The target was a bacterial ribosomal subunit interface protein, with the sequence: MQVQFNTDESVEGHEAMSQHAEEVVQRVLGRFGEQITRVEIHVSDVNGNKPGDNDKRCLMEARLAGRQPIAVTELAGSVHQAIDGAAQKLKRSVDSTLAKLADRRTPVSMPEDLPESPAD

The starting binder was a nanobody, numbered sequentially along its chain: QVQLVESGGGLVQAGGSLRLSCAASGFTFRDEYMGWYRQAPGKQRELVAAITKGGGIVYADFVEGRFTISRGNAKNTVYLQMNSLSVEDTAVYYCATFLSLNPGLFRVYWGQGTQVTVSS

Co-folded model of the target and the binder:
Amino acid sequence: MQVQFNTDESVEGHEAMSQHAEEVVQRVLGRFGEQITRVEIHVSDVNGNKPGDNDKRCLMEARLAGRQPIAVTELAGSVHQAIDGAAQKLKRSVDSTLAKLADRRTPVSMPEDLPESPAD
Amino acid sequence: QVQLVESGGGLVQAGGSLRLSCAASGFTFRDEYMGWYRQAPGKQRELVAAITKGGGIVYADFVEGRFTISRGNAKNTVYLQMNSLSVEDTAVYYCATFLSLNPGLFRVYWGQGTQVTVSS
């Protein structure tokens, strides 16, 4: 499972945050190592005008082997909290998606990844 | 130079629908992160929906299946179809993109916003 960590210009300490993000992803999502090929992470400060609570956003995407990616977002007061919250949300979404796919045995419809995002 | 221009906002009755558009120029639009955010008076800007570079789609919890994000790569445009609107959806809606500057670093670009007002 590969981890890609990206920040915008407002986030300092990229190296330390990248290491933390990899550790969190391995701890929370490591059990999906055969299904998840890559986790892509984008951390930014979304409240550019005013200081406020919960101004750090983590957008986290799991690239699933042969399937549509699953993405989540978490808003928190720190980068560490945003990464942790996003990883937990992603775990739940991956669990749910894989559970639904496991319930589909002999196809009533064609067995395929979710090829469409919401169209148009 | 990167430009994002929102359109399609306006006044609508509760229960009604609007379709927002965001025209992008000044960068290679295909497969870039595109997102819709909103900001009500006195509140922080919050994510509504996004399409990731990998094609993953994320919605905020408050969307509750009412909105659909999509993109038209041929028209360099991202859309937000908003159905079952309520007064709580009243806000300025912003289009945003995340563009890579360097490995591990991105910049967020914002449009000017389009007003959505939902009357009861």

All structures and outcomes described here were predicted by computation, and none was measured.

The first variant carried alanine in place of Gly56, in the binder's CDR2. Due to this replacement, the predicted interaction was reinforced. Glycine had made a backbone hydrogen bond to target Glu61, whereas alanine rested against target Pro69, Ile70 and Ala71. Its methyl group probably gained more from this nonpolar patch than the hydrogen bond had supplied. The variant became the template, meaning the best design so far, on which further replacements were made.

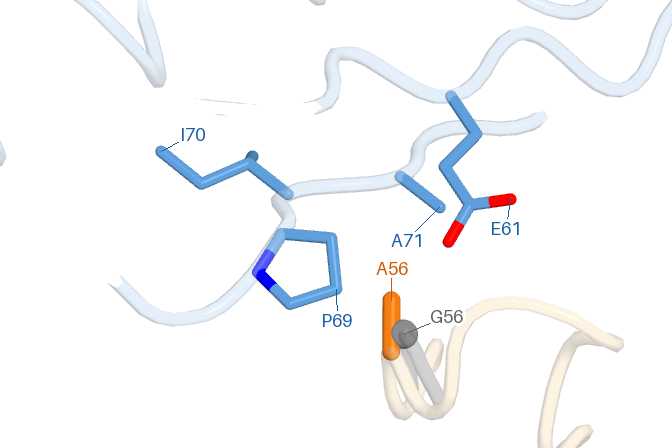
Alanine (orange) in place of binder Gly56 (gray), with target Glu61, Pro69, Ile70 and Ala71 in blue. The close-ups each come from a single predicted structure, whose polar contacts are dashed; some don't hold up in repeat predictions, and the text doesn't count them.

Lysine in place of Leu101 was combined with arginine in place of Phe106, both in CDR3. Modelling suggested that the pair greatly hindered recognition of the target. Leu101 had lain against target Glu9, while Phe106 had nestled among target Asn6 to Asp8 and His42 to Ser44, its backbone hydrogen-bonded to that of Thr7. The variant could not be placed reliably on the target. Flexible, charged side chains may have been poor substitutes for hydrophobic ones, though neither replacement could be blamed individually.

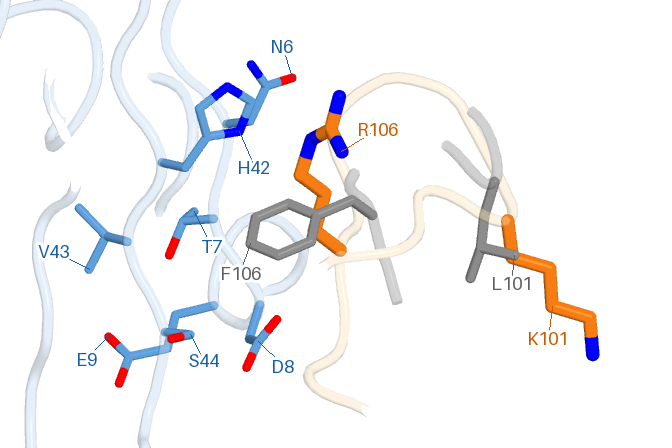
Lysine and arginine in place of binder Leu101 and Phe106, with target Asn6 to Glu9 and His42 to Ser44.

Swapped into the template, asparagine in place of Gly55 in CDR2 and lysine in place of Arg107 in CDR3 did not appreciably alter predicted binding. Gly55 had only grazed target Glu61 and Pro69, and asparagine found no lasting partner. Lysine gave up the arginine's salt bridge to target Glu9, and binder Leu101 also lost touch with that glutamate. These Glu9 contacts therefore seemed dispensable, and the template was left as it was.

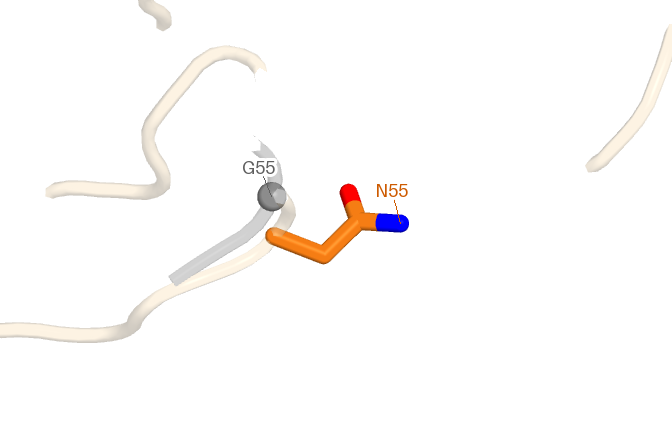
Asparagine in place of binder Gly55, with no target residue near enough to be drawn.

When proline was introduced in place of Leu101 in CDR3, predicted binding declined sharply. Leucine had leaned on target Glu9, but the proline variant had no dependable binding arrangement. Since losing that contact had just been tolerated, the likelier cause lay in the backbone: proline restricts rotation and lacks an amide hydrogen, and it may have distorted the loop.

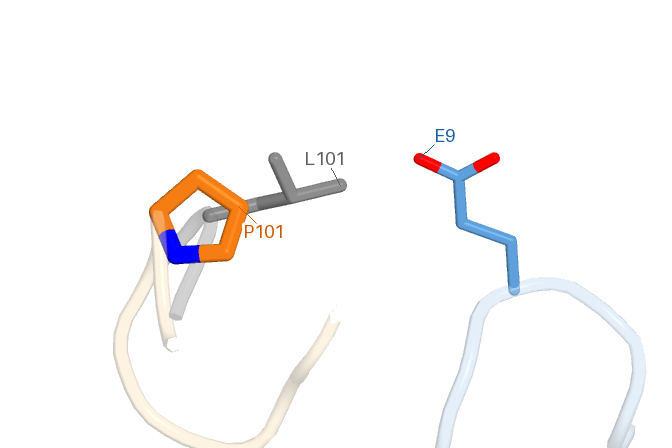
Proline in place of binder Leu101, with target Glu9.

Due to methionine in place of Phe98 and threonine in place of Ser100, both in CDR3, the modelled interaction was strengthened. Methionine touched target His42, as phenylalanine had, and neither residue at position 100 engaged the target consistently. The contacts thus left the gain unexplained. A pliable methionine might fit the histidine better, or a branched threonine might steady the loop. Both replacements entered the template.

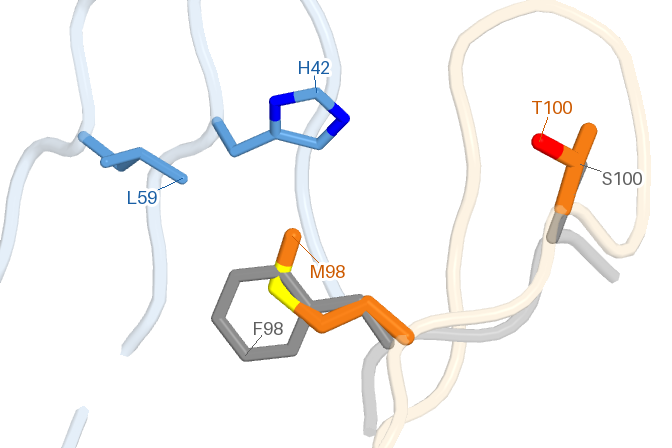
Methionine and threonine in place of binder Phe98 and Ser100, with target His42 and Leu59.

Aspartate in place of Gly104 was paired with tyrosine in place of Phe106. The model suggested that these CDR3 replacements severely hindered recognition. Both original residues had formed backbone hydrogen bonds with the backbone of target Thr7, and Gly104 had also bonded to target His14, in a helix. No trustworthy complex emerged for the variant. Where main chains approach so closely, a charged side chain might not fit in place of glycine, although the tyrosine could also have contributed.

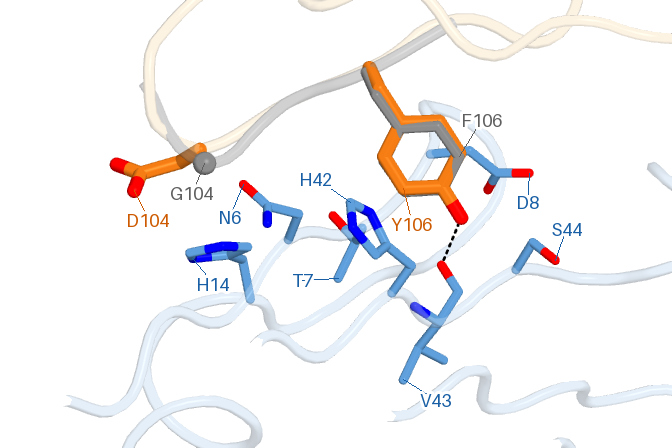
Aspartate and tyrosine in place of binder Gly104 and Phe106, with target Asn6 to Asp8, His14 and His42 to Ser44.

Placed in the template together, proline in place of Val58 in CDR2 and tyrosine in place of Phe106 strongly impaired predicted binding. Proline still met target Ala71. Tyrosine kept most of the phenylalanine's contacts but exchanged packing against target Val43 for a hydrogen bond to its backbone, and binder framework Gln44 gained a bond to the backbone of target Asp53. These modest shifts did not account for so large a loss, which may have reflected backbone strain from proline, the cost of burying a hydroxyl, or both.

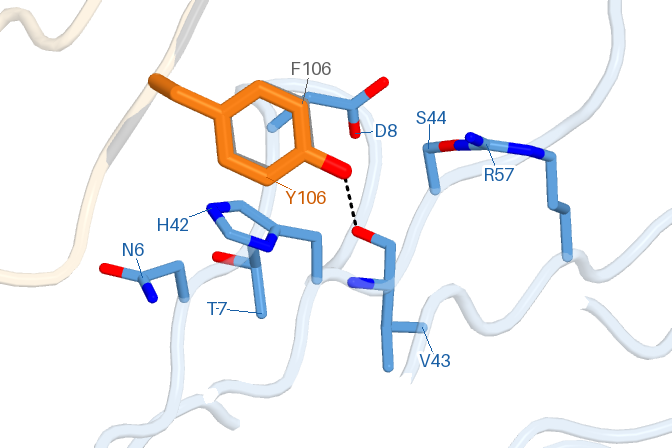
Tyrosine in place of binder Phe106, with target Asn6 to Asp8, His42 to Ser44 and Arg57.

When phenylalanine in place of Tyr33 in CDR1 and serine in place of Gly54 in CDR2 were introduced, computed binding held steady. Either ring lay against target Leu59, suggesting that the hydroxyl mattered little. Where glycine had only brushed the target, serine hydrogen-bonded to its Glu61 and touched its Arg63 and Pro69, while binder Thr52 lost contact with target Leu59. With no net benefit, neither replacement was kept.

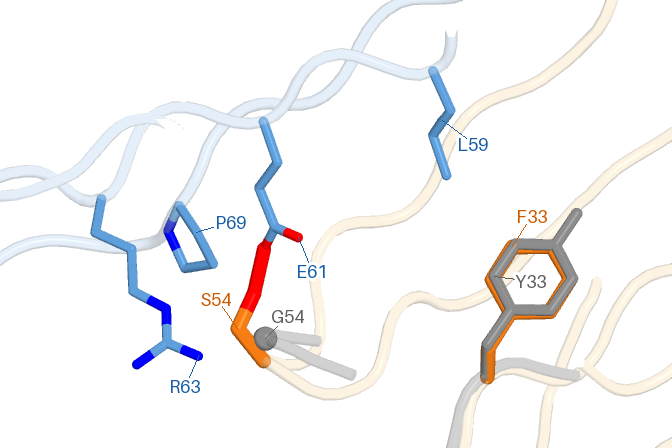
Phenylalanine and serine in place of binder Tyr33 and Gly54, with target Leu59, Glu61, Arg63 and Pro69.

With valine in place of Phe29 in CDR1, the predicted interaction was essentially undisturbed. Neither side chain made persistent contact with the target, which probably explained why a much smaller hydrophobic residue was tolerated. The template was unchanged.

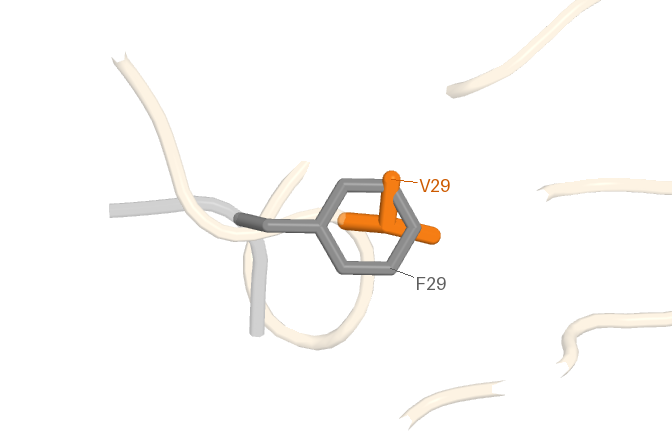
Valine in place of binder Phe29, with no target residue close enough to appear.

Threonine in place of Leu105 was tested with glycine in place of Arg107, both in CDR3. Modelling suggested that they hindered recognition of the target. Leucine had packed against target Asp8 and Glu9, whereas the shorter threonine merely skimmed that stretch, and glycine could not form the salt bridge to Glu9. As the bridge had earlier seemed expendable, lost packing or a loop loosened by glycine offered more plausible explanations.

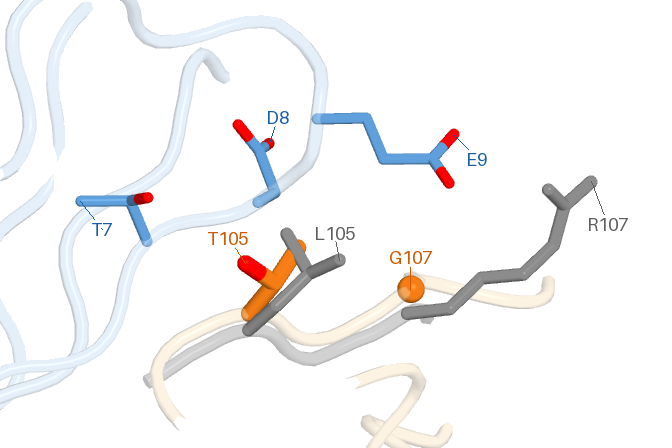
Threonine and glycine in place of binder Leu105 and Arg107, with target Thr7, Asp8 and Glu9.

Swapped into the template's CDR3, serine in place of Thr100 and tyrosine in place of Phe106 impaired predicted binding. Position 100 still had no stable partner, and tyrosine again bonded to the backbone of target Val43 instead of packing against it. A hydroxyl must shed water to enter a snug site, and the new bond may not have repaid that cost. However, the serine also reversed part of an earlier favorable pair, so the cause remained ambiguous.

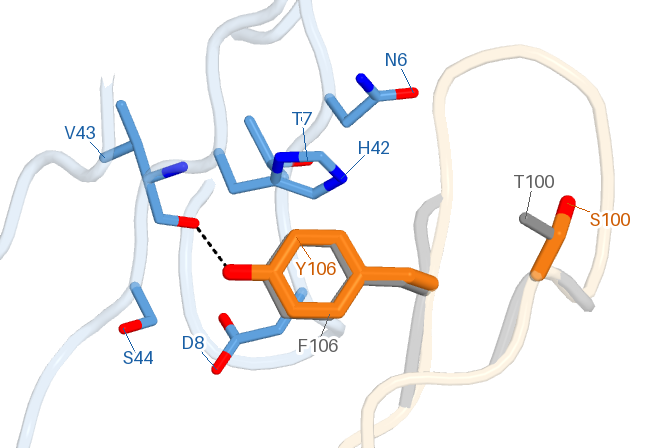
Serine and tyrosine in place of binder Thr100 and Phe106, with target Asn6 to Asp8 and His42 to Ser44.

When valine in place of Phe29 was introduced alongside threonine in place of Val108 in CDR3, predicted binding improved. Neither position held a steady contact with the target before or after, so the interface offered no explanation. Because Val29 alone had been neutral in the same template, the gain pointed to Thr108, by itself or together with the valine, perhaps through an effect on loop conformation. Both were carried forward.

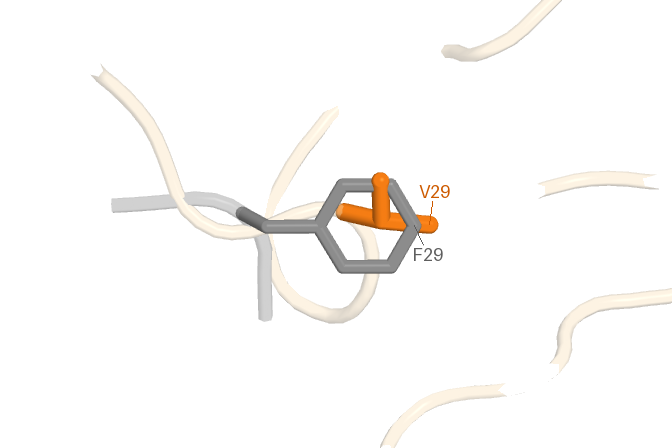
Valine in place of binder Phe29, with no target residue within drawing range.

Due to lysine in place of Gly54 and asparagine in place of Phe106, the modelled interaction was badly undermined. Lysine lay against target Glu61 without glycine's backbone bond to it, and brought a positive charge close to target Arg63. Asparagine preserved the backbone pairing with target Thr7 and bonded to target Asn6 and His42, but lost most of the ring's packing. New contacts from binder Tyr37 to target Arg57 and from binder Trp110 to target Val46 did not compensate. Loss of the ring and charge repulsion were both credible causes.

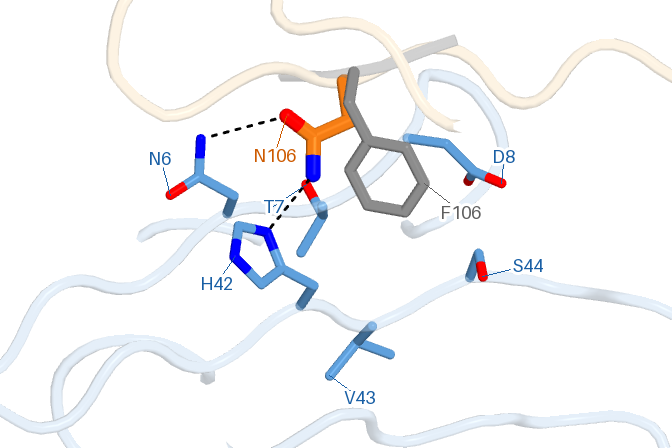
Asparagine in place of binder Phe106, with target Asn6 to Asp8 and His42 to Ser44.

The model suggested that phenylalanine in place of Ala56 in CDR2 greatly hindered recognition. The ring met the same target residues as alanine, namely Pro69, Ile70 and Ala71. Elsewhere, binder Thr52 parted from target Leu59 and binder Phe106 reached target Ser44. Given that alanine had outperformed glycine, this patch appeared to have room for a methyl group, whereas a bulky ring may have displaced the loop.

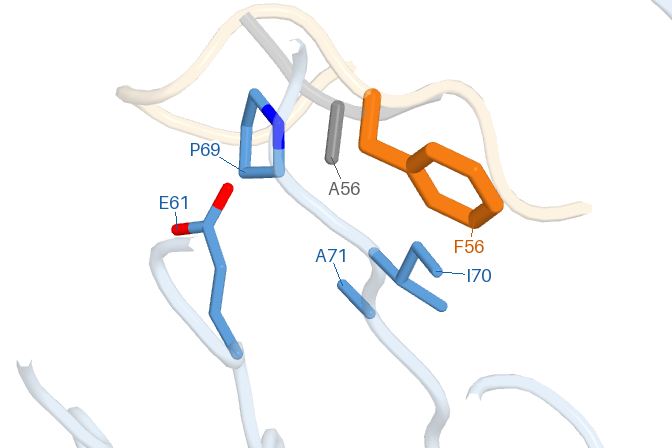
Phenylalanine in place of binder Ala56, with target Glu61, Pro69, Ile70 and Ala71.

Built into the template, asparagine in place of Gly54 and lysine in place of Arg107 left predicted binding about the same. Glycine had offered a backbone bond to target Glu61, while asparagine bonded to target Glu40, Glu61 and Arg63 and touched Pro69. Lysine again failed to maintain the salt bridge to target Glu9. The effects may have cancelled, or each may have been small because water competes for such polar groups. Neither replacement was adopted.

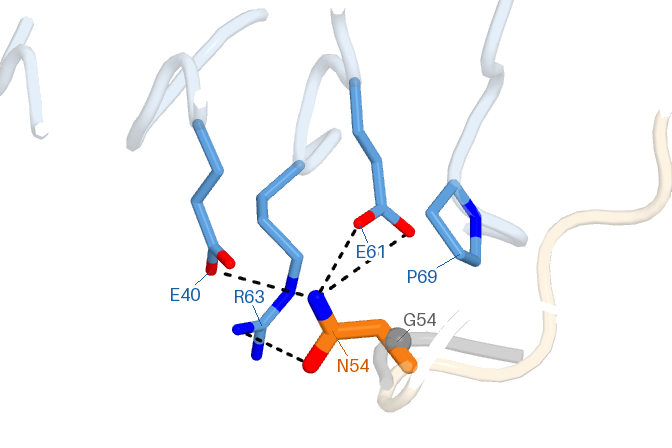
Asparagine in place of binder Gly54, with target Glu40, Glu61, Arg63 and Pro69.

When tyrosine in place of Phe106 and valine in place of Arg107 were introduced into CDR3, computed binding declined. Tyrosine once more traded packing on target Val43 for a bond to its backbone, and valine had no lasting contact where arginine had paired with target Glu9. The result was consistent with a preference for a nonpolar ring, although the valine's share could not be separated.

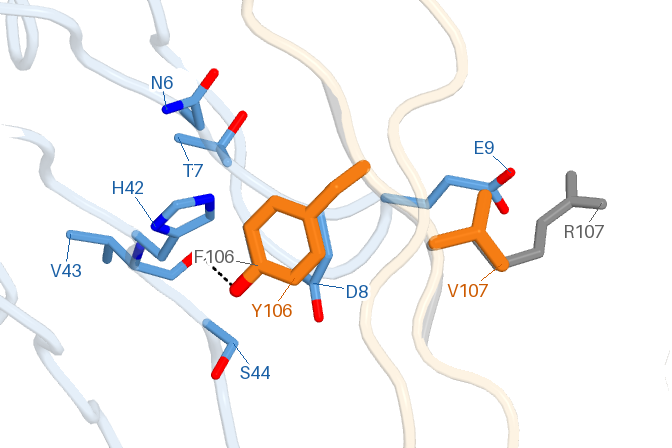
Tyrosine and valine in place of binder Phe106 and Arg107, with target Asn6 to Glu9 and His42 to Ser44.

The best design overall carried valine in place of Phe29, alanine in place of Gly56, methionine in place of Phe98, and threonine in place of both Ser100 and Val108. It was predicted to bind far better than the starting nanobody, with a confidently modelled interface. Its sequence was: QVQLVESGGGLVQAGGSLRLSCAASGFTVRDEYMGWYRQAPGKQRELVAAITKGGAIVYADFVEGRFTISRGNAKNTVYLQMNSLSVEDTAVYYCATMLTLNPGLFRTYWGQGTQVTVSS

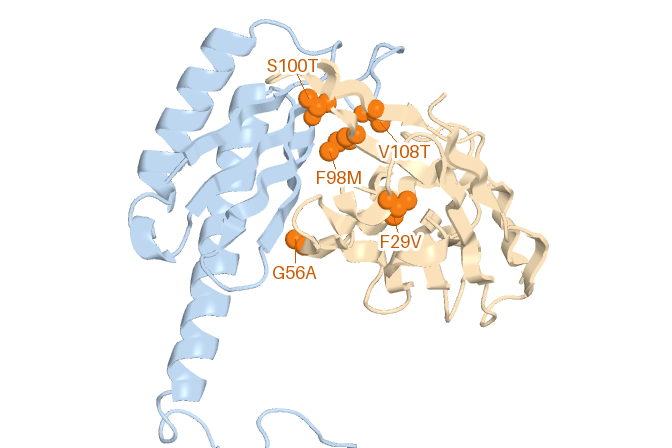
The final complex, with the target in pale blue, the binder in pale orange and the side chains that differ from the start as orange spheres.

Taken together, the predictions favored a binder whose CDR3 paired with the backbone of target Thr7 through Gly104 and Phe106, with the phenyl ring lodged between target Asn6 to Asp8 and His42 to Val43. Hydrophobic binder residues supported this arrangement: Leu101 and Leu105 at the target's Asp8 and Glu9 loop, and Met98 at its His42. Threonines at binder positions 100 and 108 accompanied gains without steady target contact. Outside CDR3, the models favored a small alanine at binder position 56 against target Pro69 to Ala71, and retained Val58 beside it, Thr52 bonded to target Glu61, and an aromatic residue at 33 on target Leu59. Small polar residues were tolerated at binder positions 54 and 55, as was lysine at 107, but extra hydrogen bonds brought no evident reward. The predictions argued most directly against bulk at 56 and proline at 101. Every variant that replaced Phe106 also fared worse, though each carried a second replacement, and similarly paired evidence counselled against aspartate at 104, proline at 58, lysine at 54 or 101, threonine at 105, and glycine or valine at 107.